Client: The target is the phosphotyrosine protein phosphatase I domain-containing protein from Thermoplasmata: MAKKSAKKMRVLFVDEKNDTTSQLAEHYANSLFGDRCEAFSAGPKHDIVDCEMISVAYMSGEDLRKQVSKDFKDEYGLLPRDGEFDYVVFLLKSVYDEWAPRTPWQGRQILADLGGIKDYEYTDDKELMEAYQMLMAKVRGWVSDNIGDAERLKAAVSA

The starting minibinder is: SDEELIDEMIRRFKERMPPERRAEFEANEPEYRERRLRFMRRWRGYLGRERLLSILGQLVPLTPKEREQFEAIAEEVYDEFFN

The two are predicted to dock like this:
Amino acid sequence: MAKKSAKKMRVLFVDEKNDTTSQLAEHYANSLFGDRCEAFSAGPKHDIVDCEMISVAYMSGEDLRKQVSKDFKDEYGLLPRDGEFDYVVFLLKSVYDEWAPRTPWQGRQILADLGGIKDYEYTDDKELMEAYQMLMAKVRGWVSDNIGDAERLKAAVSA
Amino acid sequence: SDEELIDEMIRRFKERMPPERRAEFEANEPEYRERRLRFMRRWRGYLGRERLLSILGQLVPLTPKEREQFEAIAEEVYDEFFN
Repeated sequence: MAKKSAKKMRVLFVDEKNDTTSQLAEHYANSLFGDRCEAFSAGPKHDIVDCEMISVAYMSGEDLRKQVSKDFKDEYGLLPRDGEFDYVVFLLKSVYDEWAPRTPWQGRQILADLGGIKDYEYTDDKELMEAYQMLMAKVRGWVSDNIGDAERLKAAVSA
Repeated sequence: SDEELIDEMIRRFKERMPPERRAEFEANEPEYRERRLRFMRRWRGYLGRERLLSILGQLVPLTPKEREQFEAIAEEVYDEFFN
């Protein structure tokens, strides 16, 4: 008896510390397109996951408390062991410039320079929440447009 | 006060640590305390108790076991302060 199985597209989102933007991209790709996409995230460094992001996400009904920041060592074994992805999406140009030639992960590479929370300025808690909401909308928009459209995603591949 | 609450959580958490781990924790304690106080001041009016206390364990680099232990301590201390 053959099992019905469909291989999901594997996508790795990469930024500097895997604490904010890449966590959001992983979350949106899995939540919006989890029936055909298996998304992961990592960075050349790791840190604790951005707790301000977790707080703002909670206020919009999303629970990101289980997210884990990972570097290339993948200390907890949360990334595919074969290191193979259909796409590796770099979310920060500086990380792309440094690591695209030497990343340990295989896949078609995309530069989607979405930046991070440091691109936003805020002077109080309201502006901080707005900054996170703007970043979240930017990331969600990119994921919706590109992960949801195979031709657009293929066309985004660098050189 | 938020300071008294956070300081009691940290005090109890440190009592449970092995001596060598405690020394590592204490080297960064002023910054870790300030992270928690800043987070508490910013978010206590927006988050429910369960969410607030859960994130207090996530704000500093702890192992998964240490995080669970801190969260349990935080629940106990919070109950005692606001019981």

Consultant: Every structure and outcome here is a model's prediction, not an experimental result.

Client: Would W to Y at position 43, with R to K at position 51, help or hurt the binder?

Consultant: Hurt, and badly, the predictions say. Originally, binder W43 hydrogen-bonds to target E52 and rests against S55, V56 and M129, while binder R51 meets target Y58, D63 and R65. The mutant cannot be placed reliably on the target, and neither mutation can be blamed alone. The starting design remains the current lead.

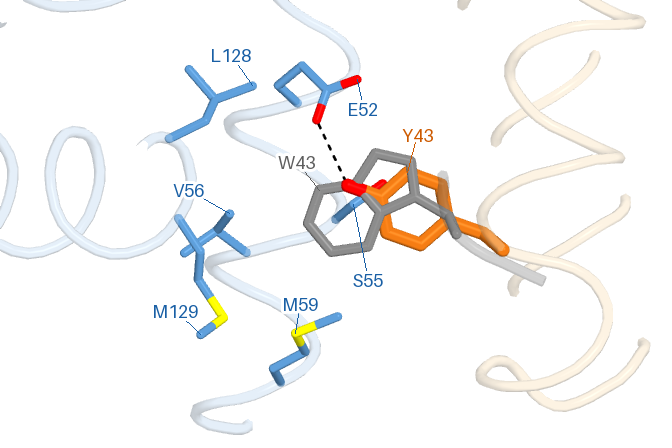
W to Y at position 43 near target E52, S55, V56 and M129, with the old side chain gray, the new one orange and target residues blue. These views use one predicted model apiece and draw its polar contacts as dashes; some don't hold up in repeat predictions, and the text doesn't count them.

Client: Is it true that R to L at position 67 would leave binding unaffected?

Consultant: Yes, predicted binding is essentially unaffected. Neither side chain keeps a steady hold on the target, and the mutation is not kept.

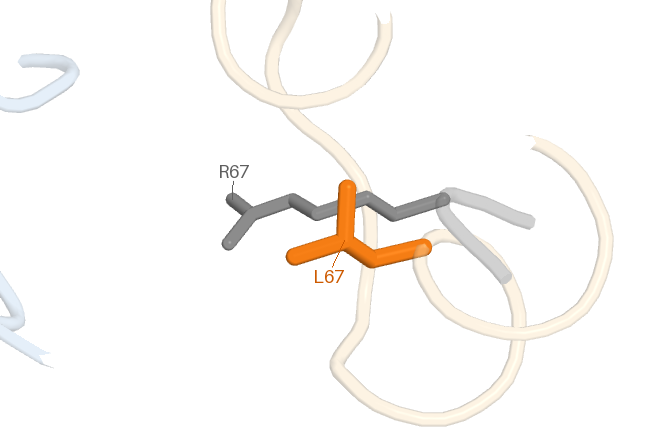
R to L at position 67, with no target residue close enough to draw.

Client: Weaker or stronger: the binder with E to D at position 50?

Consultant: Neither, as modelled. Glutamate forms a salt bridge with target R65, which the shorter aspartate hardly reaches, so that bridge seems to contribute little. The current lead stays.

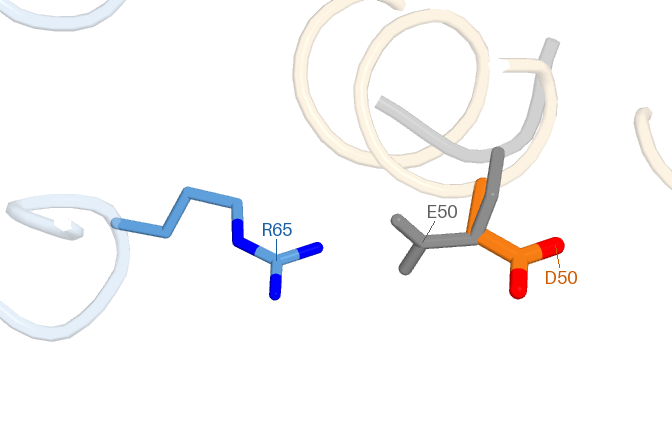
E to D at position 50, beside target R65.

Client: In what direction, if any, would L to M at position 47 move binding?

Consultant: Sharply downward, by prediction. Binder L47 sits in a loop against target S55 and Y58, and with methionine no dependable bound arrangement emerges. Leucine's branched shape may fit better than a long, flexible chain. It stays.

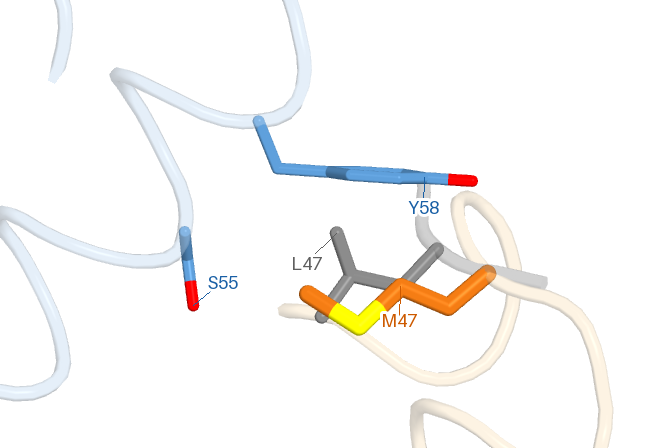
L to M at position 47, beside target S55 and Y58.

Client: Is R to Y at position 35 a favourable change?

Consultant: No, it is predicted to be unfavourable, and is dropped. In helix 2, arginine only grazes target I48, whereas tyrosine lies against it. Binder Y32 also gains contact with target I48, and binder Q58 hydrogen-bonds to the backbone of target R65. These gains do not explain the decline.

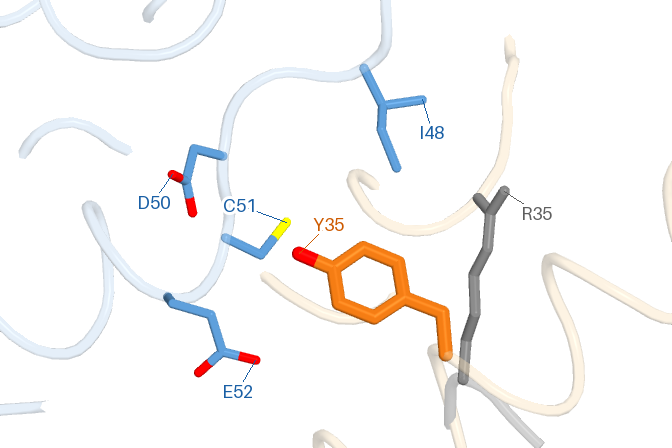
R to Y at position 35, near target I48, D50, C51 and E52.

Client: Would R to P at position 51, with P to R at position 61, count as affinity-maturing?

Consultant: Yes, computed affinity improves, and this mutant becomes the current lead. In helix 3, proline keeps contact with target Y58, giving up a salt bridge to target D63 but also removing a positive charge beside target R65. At loop position 61, proline only brushes target I48, whereas arginine hydrogen-bonds to target H46 and pairs with E75. Elsewhere, binder R35 gains a salt bridge to target D47. Less repulsion and new polar contacts may both help, but the mutations' effects cannot be separated.

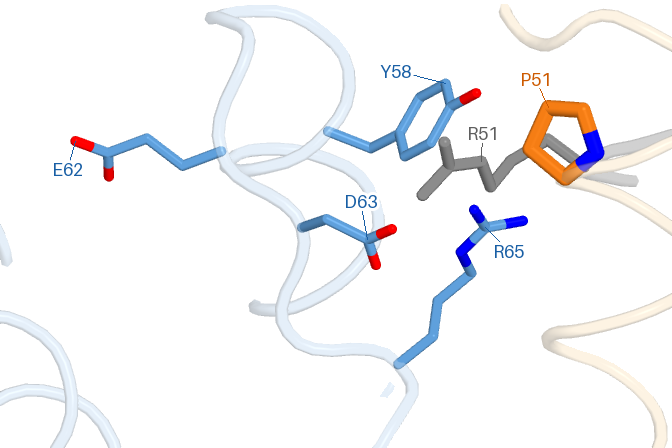
R to P at position 51, near target Y58, E62, D63 and R65.

Client: Would V to F at position 60 help or hurt?

Consultant: Help, according to the predictions, so it joins the current lead. Valine, in helix 3, skims target I48. Phenylalanine has no lasting target contact, and binder R61 loses its bridge to target E75, so the contacts leave the gain unexplained.

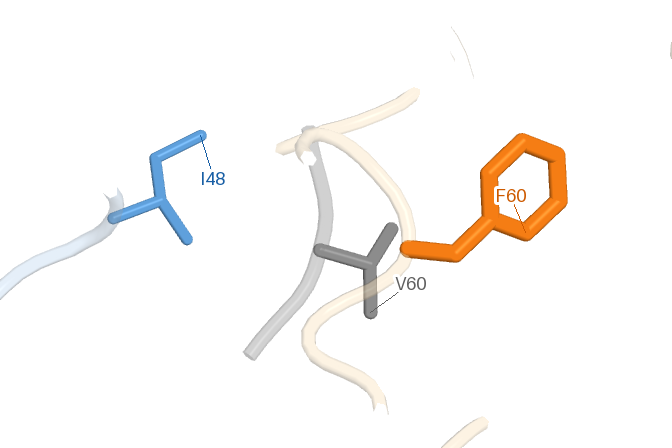
V to F at position 60, near target I48.

Client: Would L to V at position 59 leave binding unaffected?

Consultant: No, modelled binding drops, and leucine stays. From helix 3 it covers target I48 and C51, while valine retains only C51. Binder R67 also loses a hydrogen bond that it makes to the backbone of target R65 in the current lead. Valine is probably too short to span this nonpolar patch.

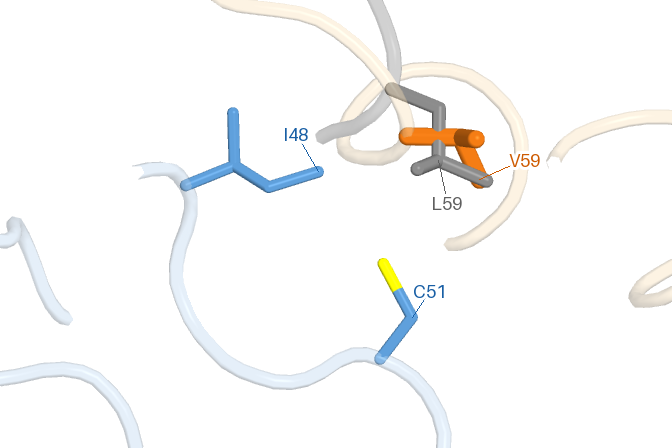
L to V at position 59, beside target I48 and C51.

Client: Weaker or stronger: I to L at position 10, with S to V at position 54?

Consultant: Weaker, by prediction, so neither is kept. Position 10, in helix 1, has no steady target contact either way. Binder S54 hydrogen-bonds to target R65, which valine can only lean against. Losing the hydroxyl is a plausible cause, though it is not isolated.

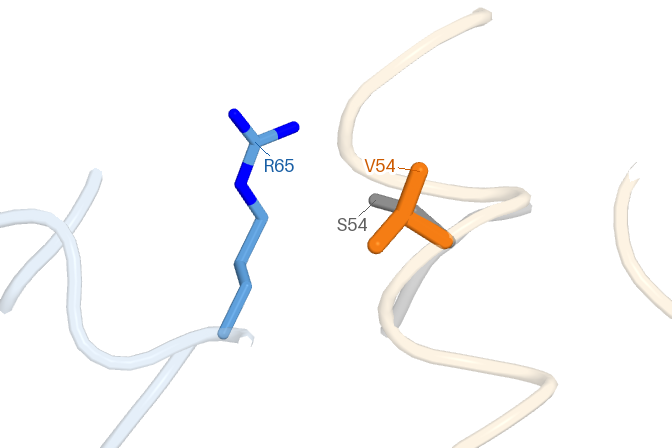
S to V at position 54, beside target R65.

Client: Which way would F to E at position 39, with E to R at position 50, move binding?

Consultant: Downward, as computed, and both are dropped. Binder F39 lies against target C51, whereas glutamate puts negative charge beside target E52. Arginine at 50 forfeits the bridge to target R65, and binder I55 and L59 lose contact with target C51. Repulsion and lost nonpolar contact could both contribute.

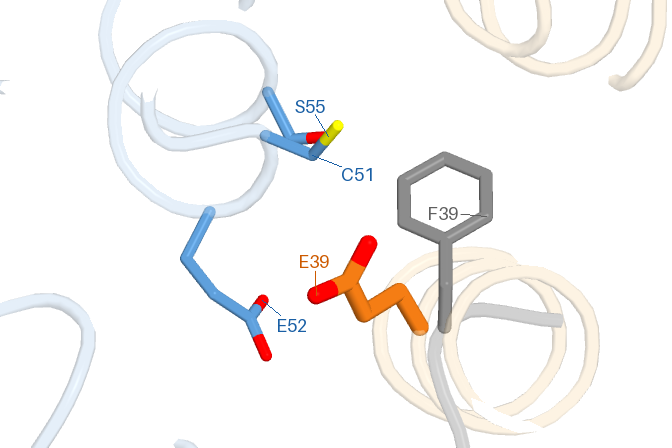
F to E at position 39, near target C51, E52 and S55.

Client: Could you say whether W to L at position 43 is favourable?

Consultant: It is strongly unfavourable in the predictions. Tryptophan, in helix 2, hydrogen-bonds to target E52 and spreads across S55, V56, M59 and M129. Leucine keeps only S55, and binder R42 loses its bridge to target D125. The site appears to need the broad indole ring and its NH donor, so tryptophan stays.

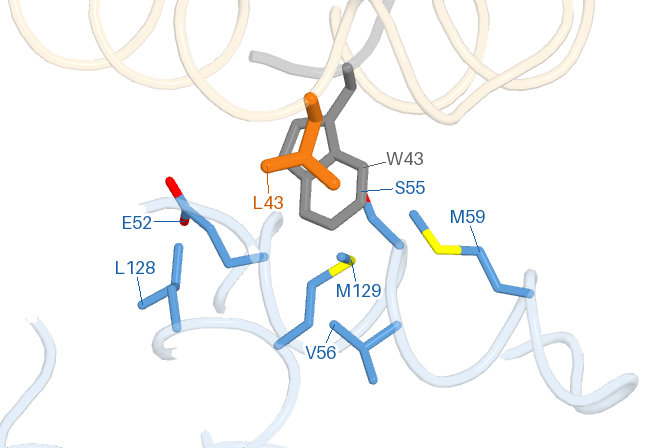
W to L at position 43, near target E52, S55, V56, M59 and M129.

Client: Would R to E at position 42 mature affinity?

Consultant: No, it erodes predicted affinity and is set aside. Arginine, in helix 2, forms salt bridges with target E52 and D125. Glutamate faces those same acids, presumably turning attraction into repulsion.

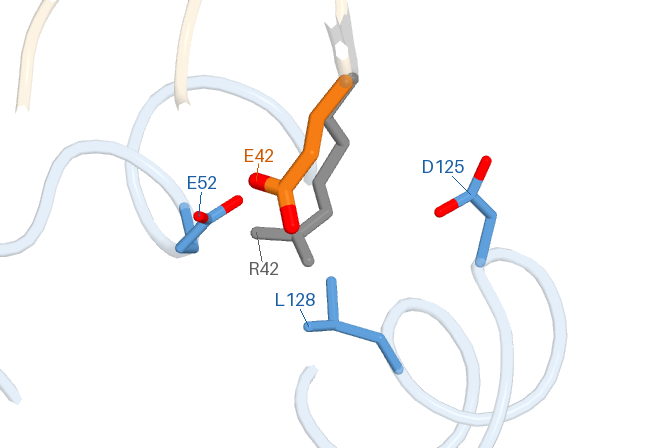
R to E at position 42, near target E52, D125 and L128.

Client: Would I to L at position 55 help or hurt?

Consultant: Hurt, as modelled. Isoleucine, in helix 3, nestles against target C51, I54 and R65. Leucine loses C51, and the hydrogen bond from binder S54 to target R65 also goes. With size unchanged, the branching position probably matters. Isoleucine stays.

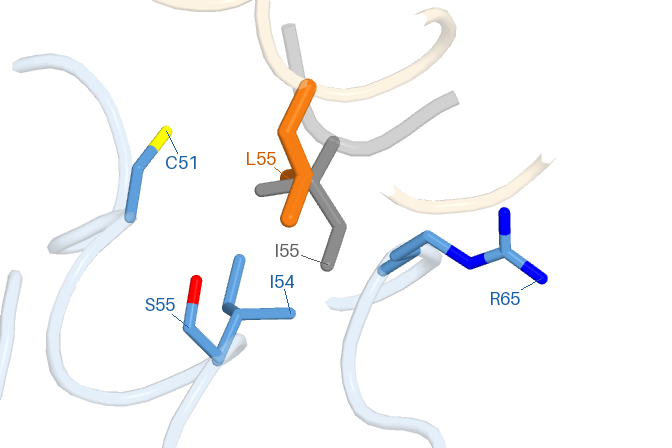
I to L at position 55, near target C51, I54, S55 and R65.

Client: Is binding unaffected by F to Y at position 39, with L to K at position 59?

Consultant: No, it is expected to drop steeply, so neither is kept. Tyrosine retains contact with target C51 and adds a hydrogen bond to target S55. Lysine gives up leucine's hold on target I48 and C51, scarcely reaching I48. A charge at this nonpolar patch seems the likelier problem, but tyrosine cannot be cleared.

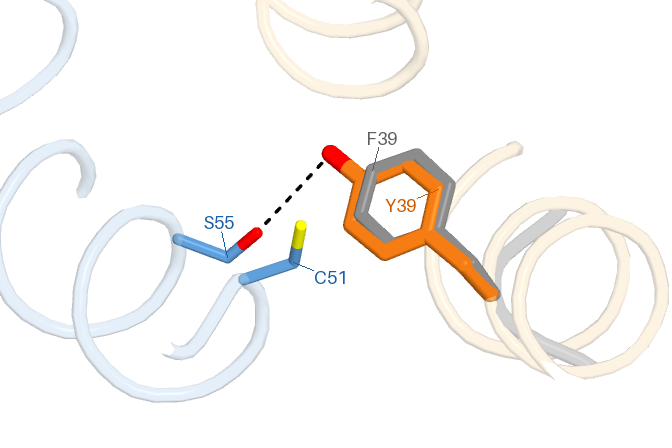
F to Y at position 39, beside target C51 and S55.

Client: Weaker or stronger: L to N at position 47, with Q to S at position 58?

Consultant: Much weaker, by prediction, and the current lead stands. Either residue at 47 only brushes target S55, Y58 and M59. Binder Q58, in helix 3, contacts target I54 and hydrogen-bonds to the backbone of R65, while serine hardly reaches them. Shorter reach at 58 or added polarity at 47 could be responsible.

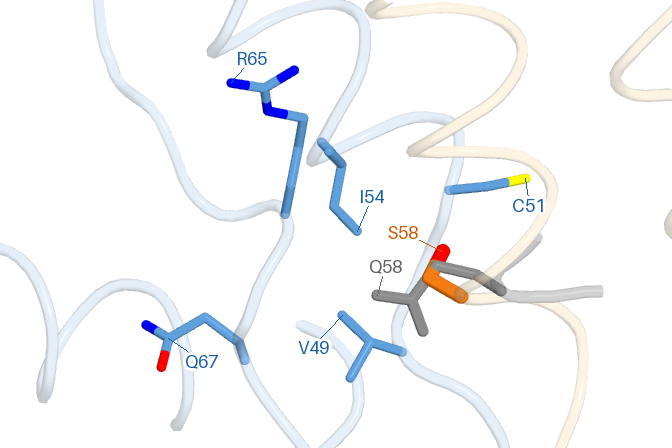
Q to S at position 58, near target V49, C51, I54 and R65.

Client: In what direction, if any, would Q to I at position 58 move binding?

Consultant: Computed binding stays about level. Isoleucine exchanges glutamine's contacts with target I54 and R65 for nonpolar ones with target I48 and C51, perhaps an even trade. It is not adopted.

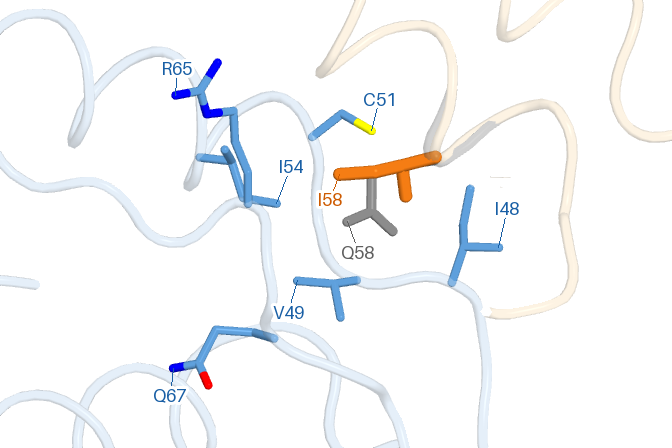
Q to I at position 58, near target I48, C51, I54 and R65.

Client: Is Y to L at position 32 favourable?

Consultant: Yes, it is predicted to be favourable and joins the current lead. Tyrosine, in helix 2, rests on target I48, whereas leucine makes only glancing contact. That does not account for the improvement.

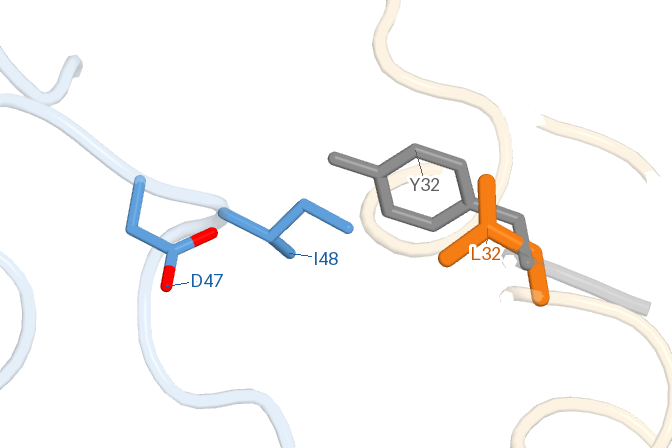
Y to L at position 32, near target D47 and I48.

Client: Which design is best overall?

Consultant: The one carrying Y to L at position 32, R to P at position 51, V to F at position 60 and P to R at position 61. It is predicted to be far better than the start, with a confidently modelled interface: SDEELIDEMIRRFKERMPPERRAEFEANEPELRERRLRFMRRWRGYLGREPLLSILGQLFRLTPKEREQFEAIAEEVYDEFFN

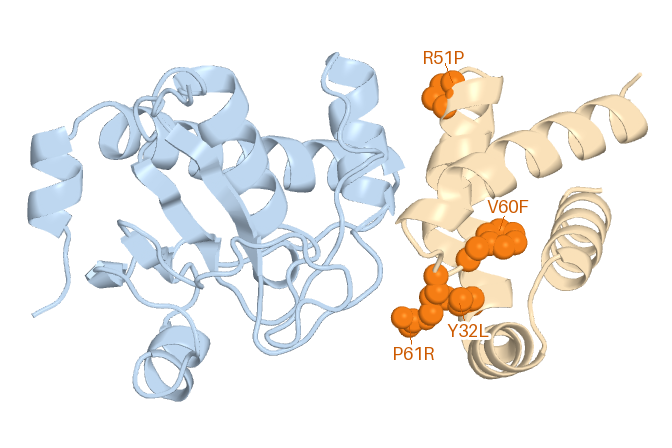
The final complex, with the target pale blue, the binder pale orange and side chains that differ from the start as orange spheres.

Client: What does this target want from a binder?

Consultant: The predictions favour an interface carried by helices 2 and 3. On helix 2, that means tryptophan at 43 for target E52 and the neighbouring nonpolar surface, and arginine at 42 for target E52 and D125. Around target I48, C51 and I54, they favour well-fitted hydrophobic side chains: binder F39, I55 and L59. Leucine suits loop position 47.

Support for binder F39, P51, S54 and R61 comes only from paired mutations. Binder L32 and F60 improve predicted binding with little direct contact, while position 50 tolerates aspartate and 58 tolerates isoleucine.

The predictions argue against shrinking 43 or 59, reshaping 47 or 55, tyrosine at 35, acids facing target E52 and, less certainly, a charge at 59.